Side-chain recognition in a minibinder for a Phytophthora effector

The target is the WY-domain-containing RXLR effector protein of Phytophthora.

Target sequence: MFHSLRVVKAGGKLNRNPEFIQWLQYVMKYRAKRGEFRFKDDTILDLLRKTKPEAELVTLFQSVRRVADMKIIADNLQVHMVLSSASSHRLVNDAWLKAGESPQQVYKILSLAGDSLDNNPLFIQWLRYIKLL

Starting minibinder: SELKDLVKTAIPILKALAAKNEKARQVVEAFEKLEEGGDEEKEFEKFVAVLKKMKNSEKLIARARKIYNSGVDPEEKYLKFAALVFQVIKSD

The predicted pose of the binder on its target:
């Protein structure tokens, strides 16, 4: 059974890639078996926010993108930061800018390839990124 | 006016992304003219005429007409048209 609270209580080790990566891999396995709705991305993010400032989480997620099979969950967590926190807009874009992400790469991270044009705070986030270039 | 400024800042990037596809470039150019004033209906129909040249034109035109006929603020329309234009560029 999943025990995300024990990982959160161990707190200081969540900003260290090996243990955090193992924890996220366990979450991904759990969701594949039980369904994503039982442990949603925003729930993951809420737990992590209890242990680390948003700036550190943004940096951590950017490094996780390079781990095999973890790019999508890392990108989804950054997107959820943008959707849930105005203070994260600049932090997330600054991390992408420092990483050298192209406009096309940021568009893909924000999942703007879909057909949802009506309420698109993520398109606004992409425009904010373009302004930084 | 913040949204309008964000979109205007993105126009050079949209042009660069469309540079190698003449049909996409025409869409970006028609989009720019939607905001230059003049006869709003005439410029919109010119924009629709350019969209007719694109793949999946029926879907694109339907969305463009929905945006045009919406009751939302002009800044929100401008943002929605910009998002549509970007969708056109990435599709081709």
């Amino acid at each position: 059974m999943f025990h995300s609270l024990r990982v959160v209580k161990a707190g200081g080790k969540l900003n260290r890639n090996p243990e955090f990566i193992q924890w996220l891999q366990y979450v991904m396995k759990y969701r594949a078996k039980r369904g994503e709705f039982r442990f949603k991305d925003d729930t993951i993010l809420d737990l992590l926010r209890k242990t680390k400032p948003e700036a550190e989480l943004v940096t951590l997620f950017q490094s996780v993108r390079r781990v095999a099979d973890m790019k999508i969950i890392a990108d989804n967590l950054q997107v959820h930061m943008v959707l849930s926190s105005a203070s994260s807009h600049r932090l997330v874009n600054d991390a992408w800018l420092k990483a050298g992400e192209s406009p096309q790469q940021v568009y893909k991270i924000l999942s703007l390839a879909g057909d949802s044009l009506d309420n698109n705070p993520l398109f606004i986030q992409w425009l904010r990124y373009i302004k930084l270039l | 006016s913040e949204l309008k400024d964000l979109v205007k800042t993105a126009i050079p990037i949209l042009k660069a992304l469309a540079a190698k596809n003449e049909k996409a470039r025409q869409v970006v150019e028609a989009f720019e003219k939607l905001e230059e004033g003049g006869d709003e209906e005439k410029e919109f129909e010119k924009f629709v005429a350019v969209l007719k040249k694109m793949k999946n034109s029926e879907k694109l035109i339907a969305r463009a007409r929905k945006i045009y006929n919406s009751g939302v603020d002009p800044e929100e329309k401008y943002l929605k048209f910009a998002a549509l234009v970007f969708q056109v560029i990435k599709s081709d």

All structures and binding effects here are computed, not measured, and may be mistaken.

The first mutant carries A83→V in binder helix 5 and is predicted to bind worse than the parent, the best design so far. The alanine rests against the target's L117 and F123, whereas the mutant cannot be placed reliably on the target. A branched side chain probably needs more room than this spot allows.

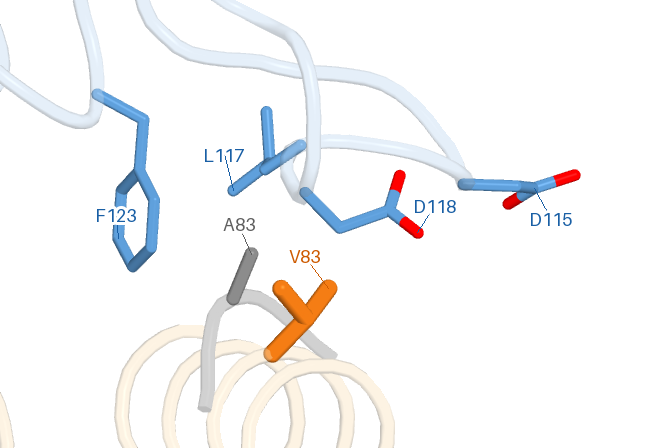
A83→V beside target D115, L117, D118 and F123, with the old side chain gray, the new one orange and target residues blue. The close-ups each come from a single predicted structure, whose polar contacts are dashed; the text follows the consensus of the predictions, so the two can differ.

Combining L6→I with L84→V gives a mutant that ranks far worse. L6, in helix 1, lies against the target's L127, R128 and K131, while L84 has no lasting contact. No dependable complex emerges. Both mutations put a branch next to the backbone, which could disturb the interface or the binder's own helices.

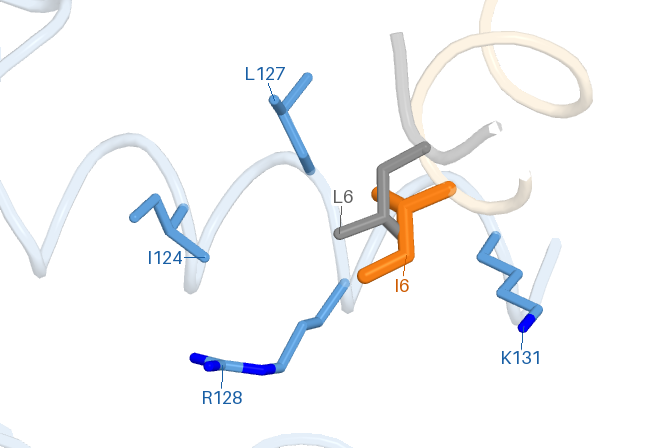
L6→I with target I124, L127, R128 and K131.

With L3→F and L84→I, the binder underperforms in silico. L3, near the start of helix 1, meets the target's I124, and a ring may fit there less well. The binding mode becomes uncertain, however, and the change at position 84 could also be responsible.

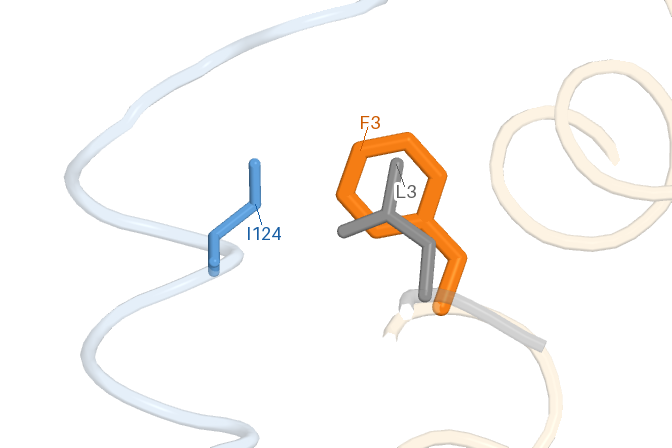
L3→F next to target I124.

The A10→Q, A83→I mutant is far less likely to bind, by the model. A10 only grazes the target's L127 and I130, and the mutant finds no settled position. Isoleucine may crowd L117 and F123 as valine seems to, while glutamine brings a longer, polar group toward a nonpolar patch.

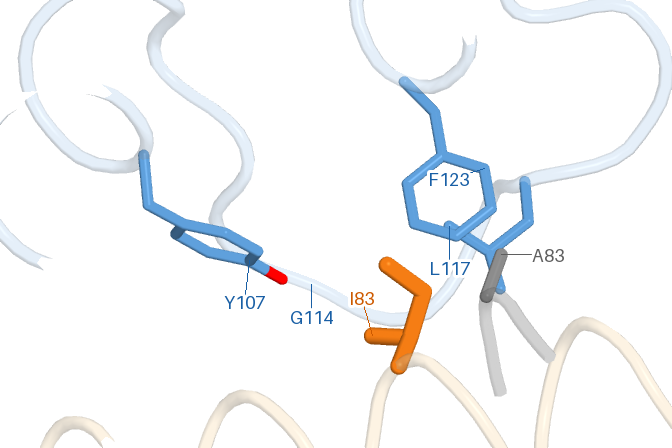
A83→I among target Y107, G114, L117 and F123.

L3→A together with R63→E is far inferior by the score. In the parent, R63 of helix 4 forms a salt bridge with D118 in a target loop. The new arrangement is unresolved, but glutamate would set like charges together, and alanine at position 3 would offer the target's I124 less surface.

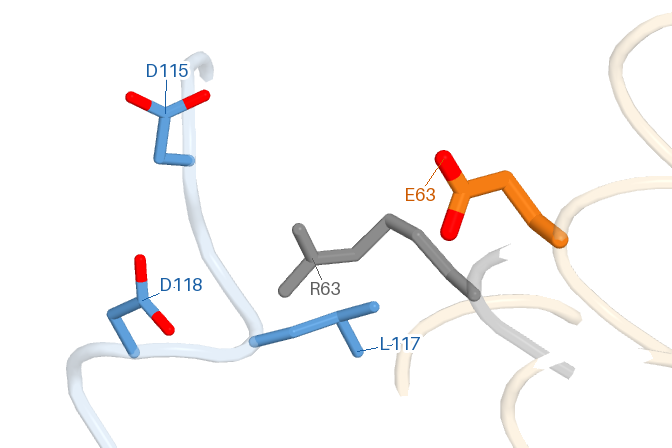
R63→E near target D115, L117 and D118.

Next come L79→E and F86→I, both in helix 5, and predicted binding is much worse. L79 covers the target's F123 and I124, and F86 sits among its aromatic Y107, F123 and W126. No credible complex is found. Burying a charge and losing a broad ring are both plausible costs.

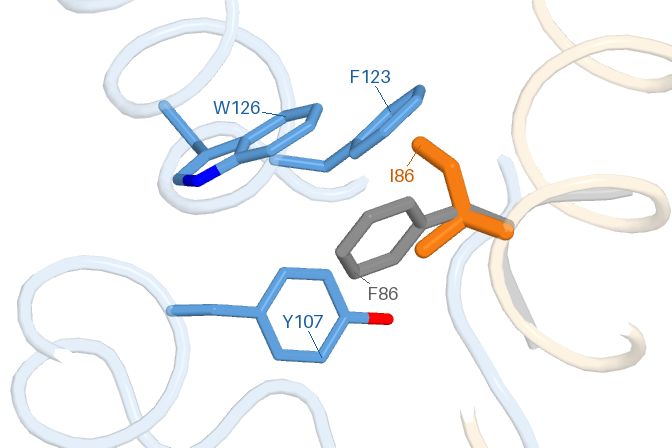
F86→I with target Y107, F123 and W126.

The pair K59→T and L79→D also ranks far below the parent, with no trustworthy placement. Threonine cannot keep the salt bridge from K59, in helix 4, to the target's D115. Aspartate again puts an acid where leucine meets a nonpolar surface, though neither acid at position 79 is tested alone.

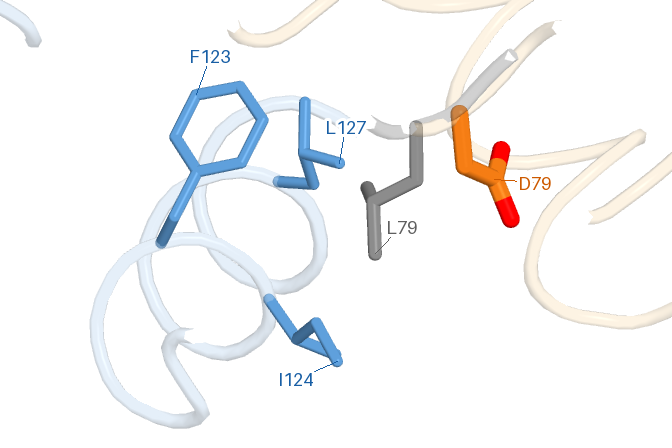
L79→D facing target F123, I124 and L127.

When L3→F is paired with L17→Y, the mutant is predicted to bind worse. The helix 1 leucines touch the target's I124 and Q104, respectively, and what the rings touch remains uncertain. Both mutants with F3 lose ground, which suggests a poor fit without isolating it.

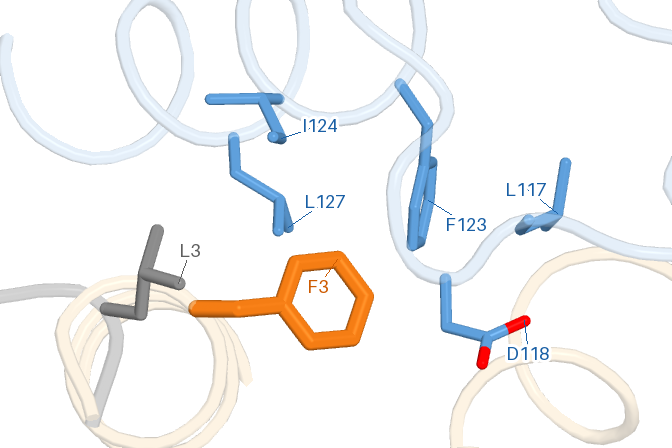
L3→F with target L117, D118, F123, I124 and L127.

A mutant bearing L6→K and A83→L underperforms heavily in silico. Its orientation is unreliable, but lysine would bring positive charge toward the target's R128 and K131. Leucine, like the other enlargements of A83, may be too bulky against the target's L117 and F123.

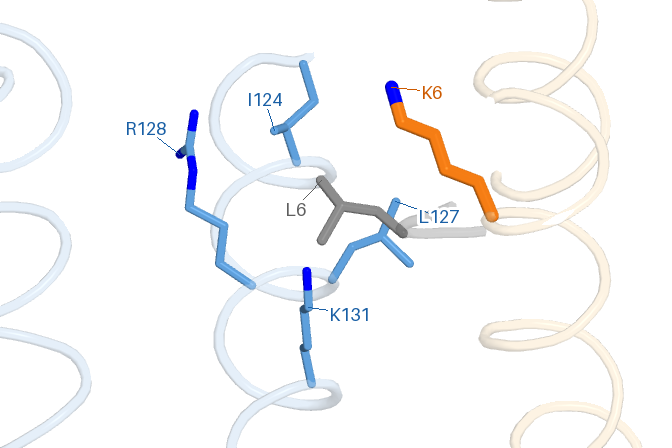
L6→K, laid onto the parent's pose, with target I124, L127, R128 and K131.

The single mutation I13→Q, in helix 1, is predicted to bind better and becomes the parent. Isoleucine touches the target's I130; glutamine keeps that contact and also reaches P103, while the binder's L14 now meets the target's W126. The longer, unbranched side chain may let the helix settle more closely.

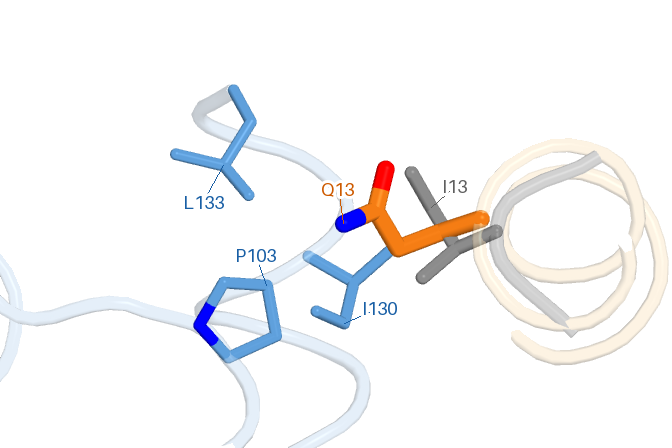
I13→Q with target P103, I130 and L133.

Introducing K66→R and K80→R leaves the ranking about the same, and the parent stays. Position 66, in helix 4, makes no persistent contact either way, and both residues at position 80, in helix 5, lie against the target's D118. The binder's R63 regains a salt bridge to D118 without evident benefit.

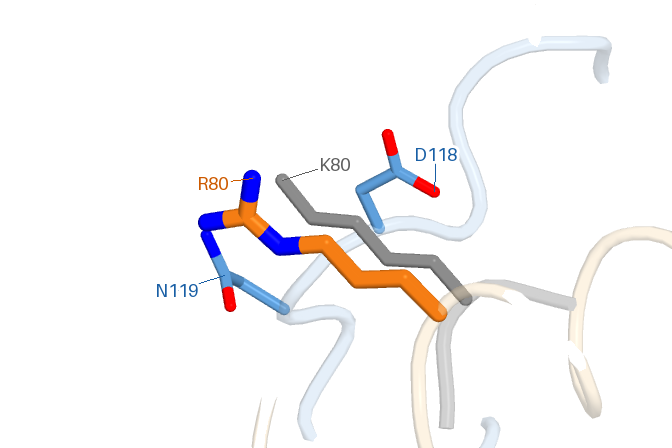
K80→R beside target D118 and N119.

S91→E, at the end of helix 5, makes the binder less likely to bind, by the model. Neither serine nor glutamate touches the target consistently, so the contacts do not explain the loss.

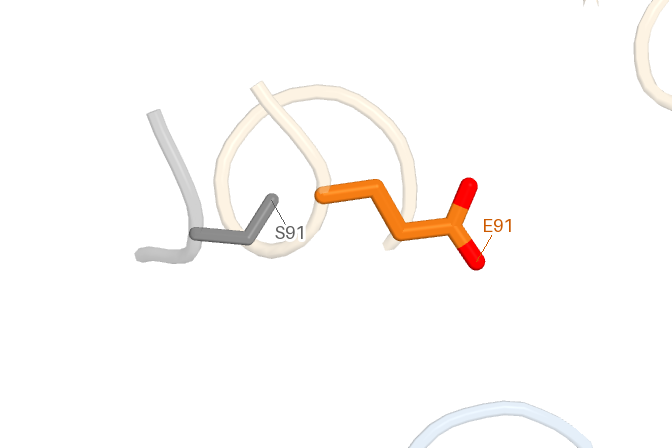
S91→E, with no target residue close enough to be drawn.

The L14→M, Q87→N mutant performs much like the parent in silico and is not kept. Methionine loses the contact with the target's W126, which the binder's Q13 picks up. In helix 5, asparagine meets the target's L117, where glutamine only brushes Y107 and A113, and the bridge from R63 to target D118 reappears. These shifts may roughly cancel.

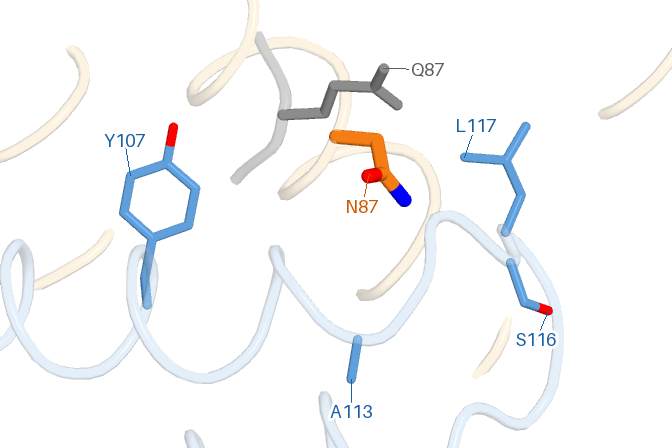
Q87→N among target Y107, A113, S116 and L117.

With K8→Q and T9→V in helix 1, the design is superior by the score, and both are carried forward. Position 8 stays clear of the target. T9 touches the target's K131, and valine adds I130, plausibly because a methyl suits that surface better than a hydroxyl. The gain comes although L14 and L17 lose target W126 and F86 loses target Y107, and it cannot be assigned to either mutation alone.

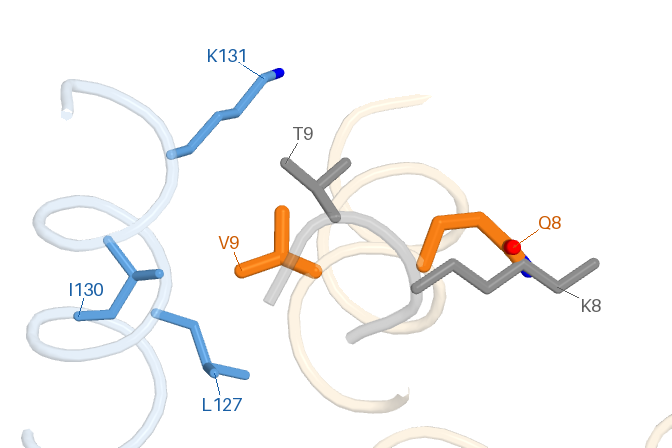
T9→V and K8→Q, with target L127, I130 and K131.

Changing both K80→R and K90→R in helix 5 yields a mutant that ranks worse. K90 simply leans on the target's Y107, whereas arginine adds hydrogen bonds to Y107, S111 and G114. The binder shifts, and position 80 loses its hydrogen bonds to target D118 and N119. Helix 1 trades some contacts, and L79 leaves the target's I124. The new bonds apparently do not repay the displacement.

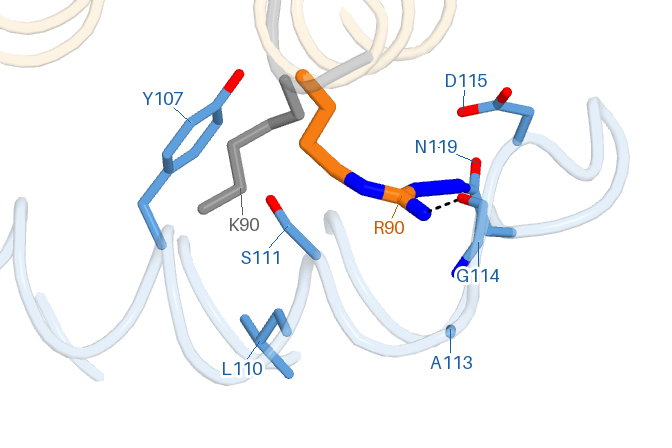
K90→R, with the old binder laid onto the new pose, near target Y107, S111 and G114.

L6→G with V9→F is predicted to bind far worse, and the model gives no firm complex. Glycine removes the side chain that meets the target's L127 and R128, and tends to weaken a helix. Phenylalanine may overfill the space valine occupies beside target I130 and K131.

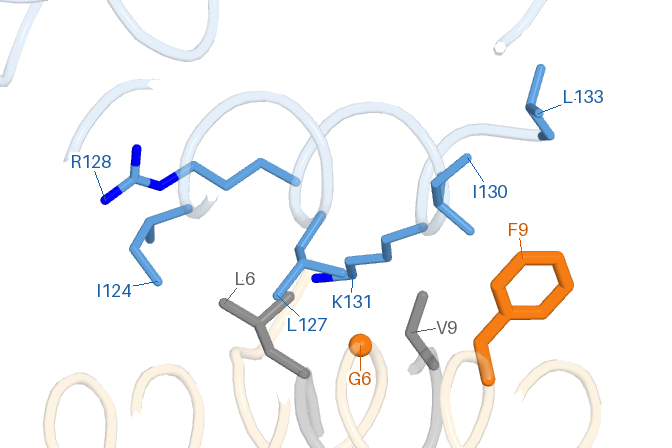
V9→F and L6→G along target L127, R128, I130 and K131.

The mutant with P12→V and A83→G outperforms the parent in silico and replaces it. Position 12 has no stable target contact before or after, but removing proline may regularize helix 1. Glycine only skims the target's L117, D118 and F123, where alanine presses on them. R63 gains a hydrogen bond to target S116, while K90 loosens from target Y107. A closer approach to the loop would fit the losses with larger residues at position 83, though either mutation could supply the gain.

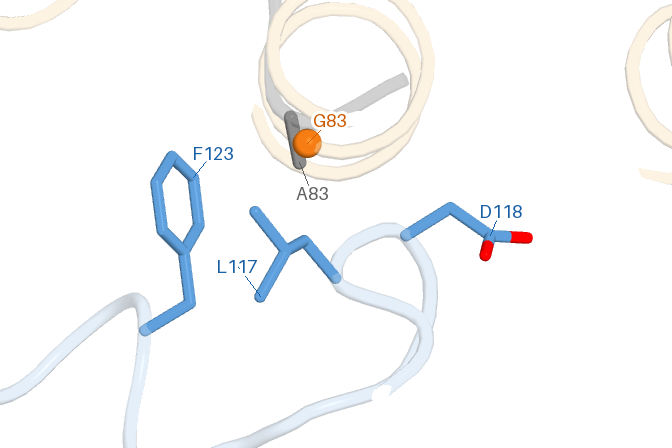
A83→G against target L117, D118 and F123.

D5→E and K80→R leave predicted binding essentially unchanged and are not retained. Either acid at position 5, in helix 1, forms a salt bridge with the target's K131. Either base at position 80 touches target D118 and hydrogen-bonds to N119. With these interactions preserved, the exact side chain seems to matter little.

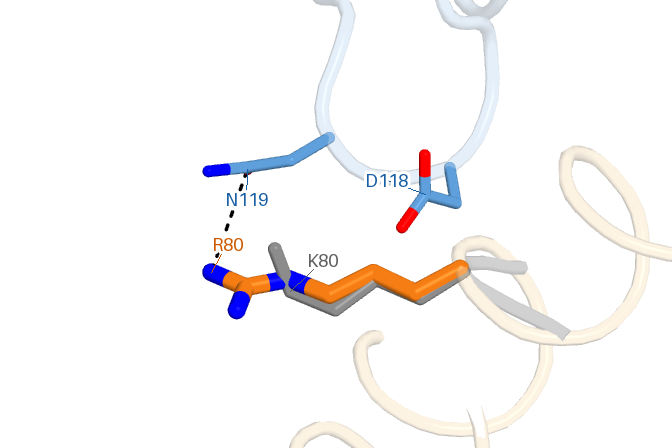
K80→R with target D118 and N119.

K90→L is far inferior by the score. Lysine lightly touches the target's Y107, while leucine engages Q104, Y107 and W126 in a different binding arrangement. As in the mutant with R90, extra contacts here accompany a displaced binder, suggesting that they compete with the parent's fit.

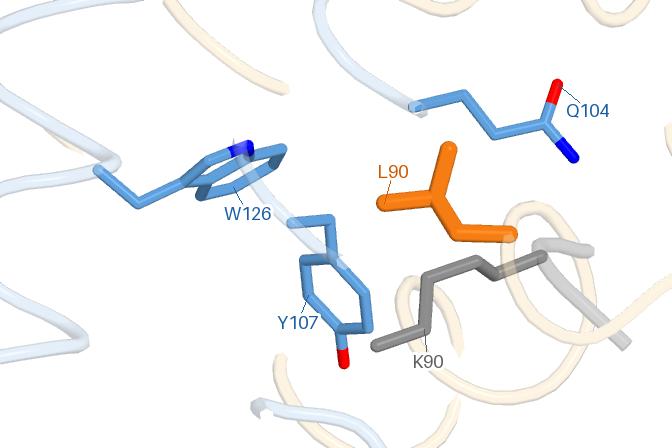
K90→L, with the old binder laid onto the new pose, beside target Q104, Y107 and W126.

The best design carries K8→Q, T9→V, P12→V, I13→Q and A83→G. It ranks far better than the start, and its interface is predicted with confidence.

Final sequence: SELKDLVQVAIVQLKALAAKNEKARQVVEAFEKLEEGGDEEKEFEKFVAVLKKMKNSEKLIARARKIYNSGVDPEEKYLKFAGLVFQVIKSD

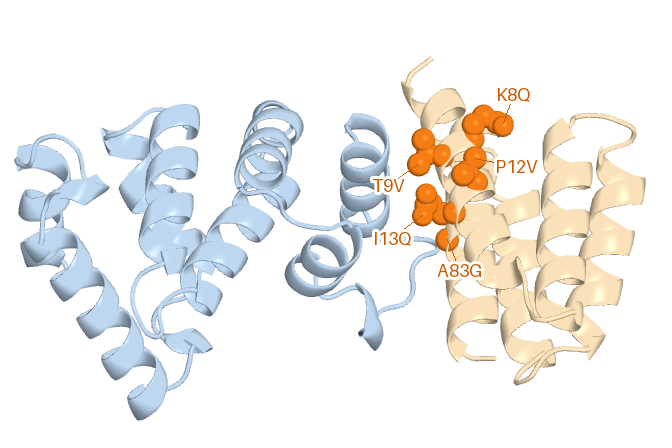
The final complex, target pale blue and binder pale orange, with side chains that differ from the start as orange spheres.

Against this target, the predictions favor a nonpolar center with complementary charges at its edges. In binder helix 1, L6, V9, A10 and Q13 cover the target's L127, I130 and neighboring residues, while acids at positions 2 and 5 pair with its R128 and K131. In helix 5, leucine at 79 meets target I124, and the ring of F86 meets L117, F123 and W126. The target's loop from S116 to N119 takes polar partners: R63, Q87 and a base at 80, with I67 resting against D118.

The predictions also favor glycine or alanine at position 83, lysine at 90 and serine over glutamate at 91. They disfavor added bulk at 83 and, on the evidence of paired mutations only, acids at 63 or 79, a ring at 9, and replacing L3, L6 or F86. Extra contacts that move the binder out of this arrangement bring no predicted advantage.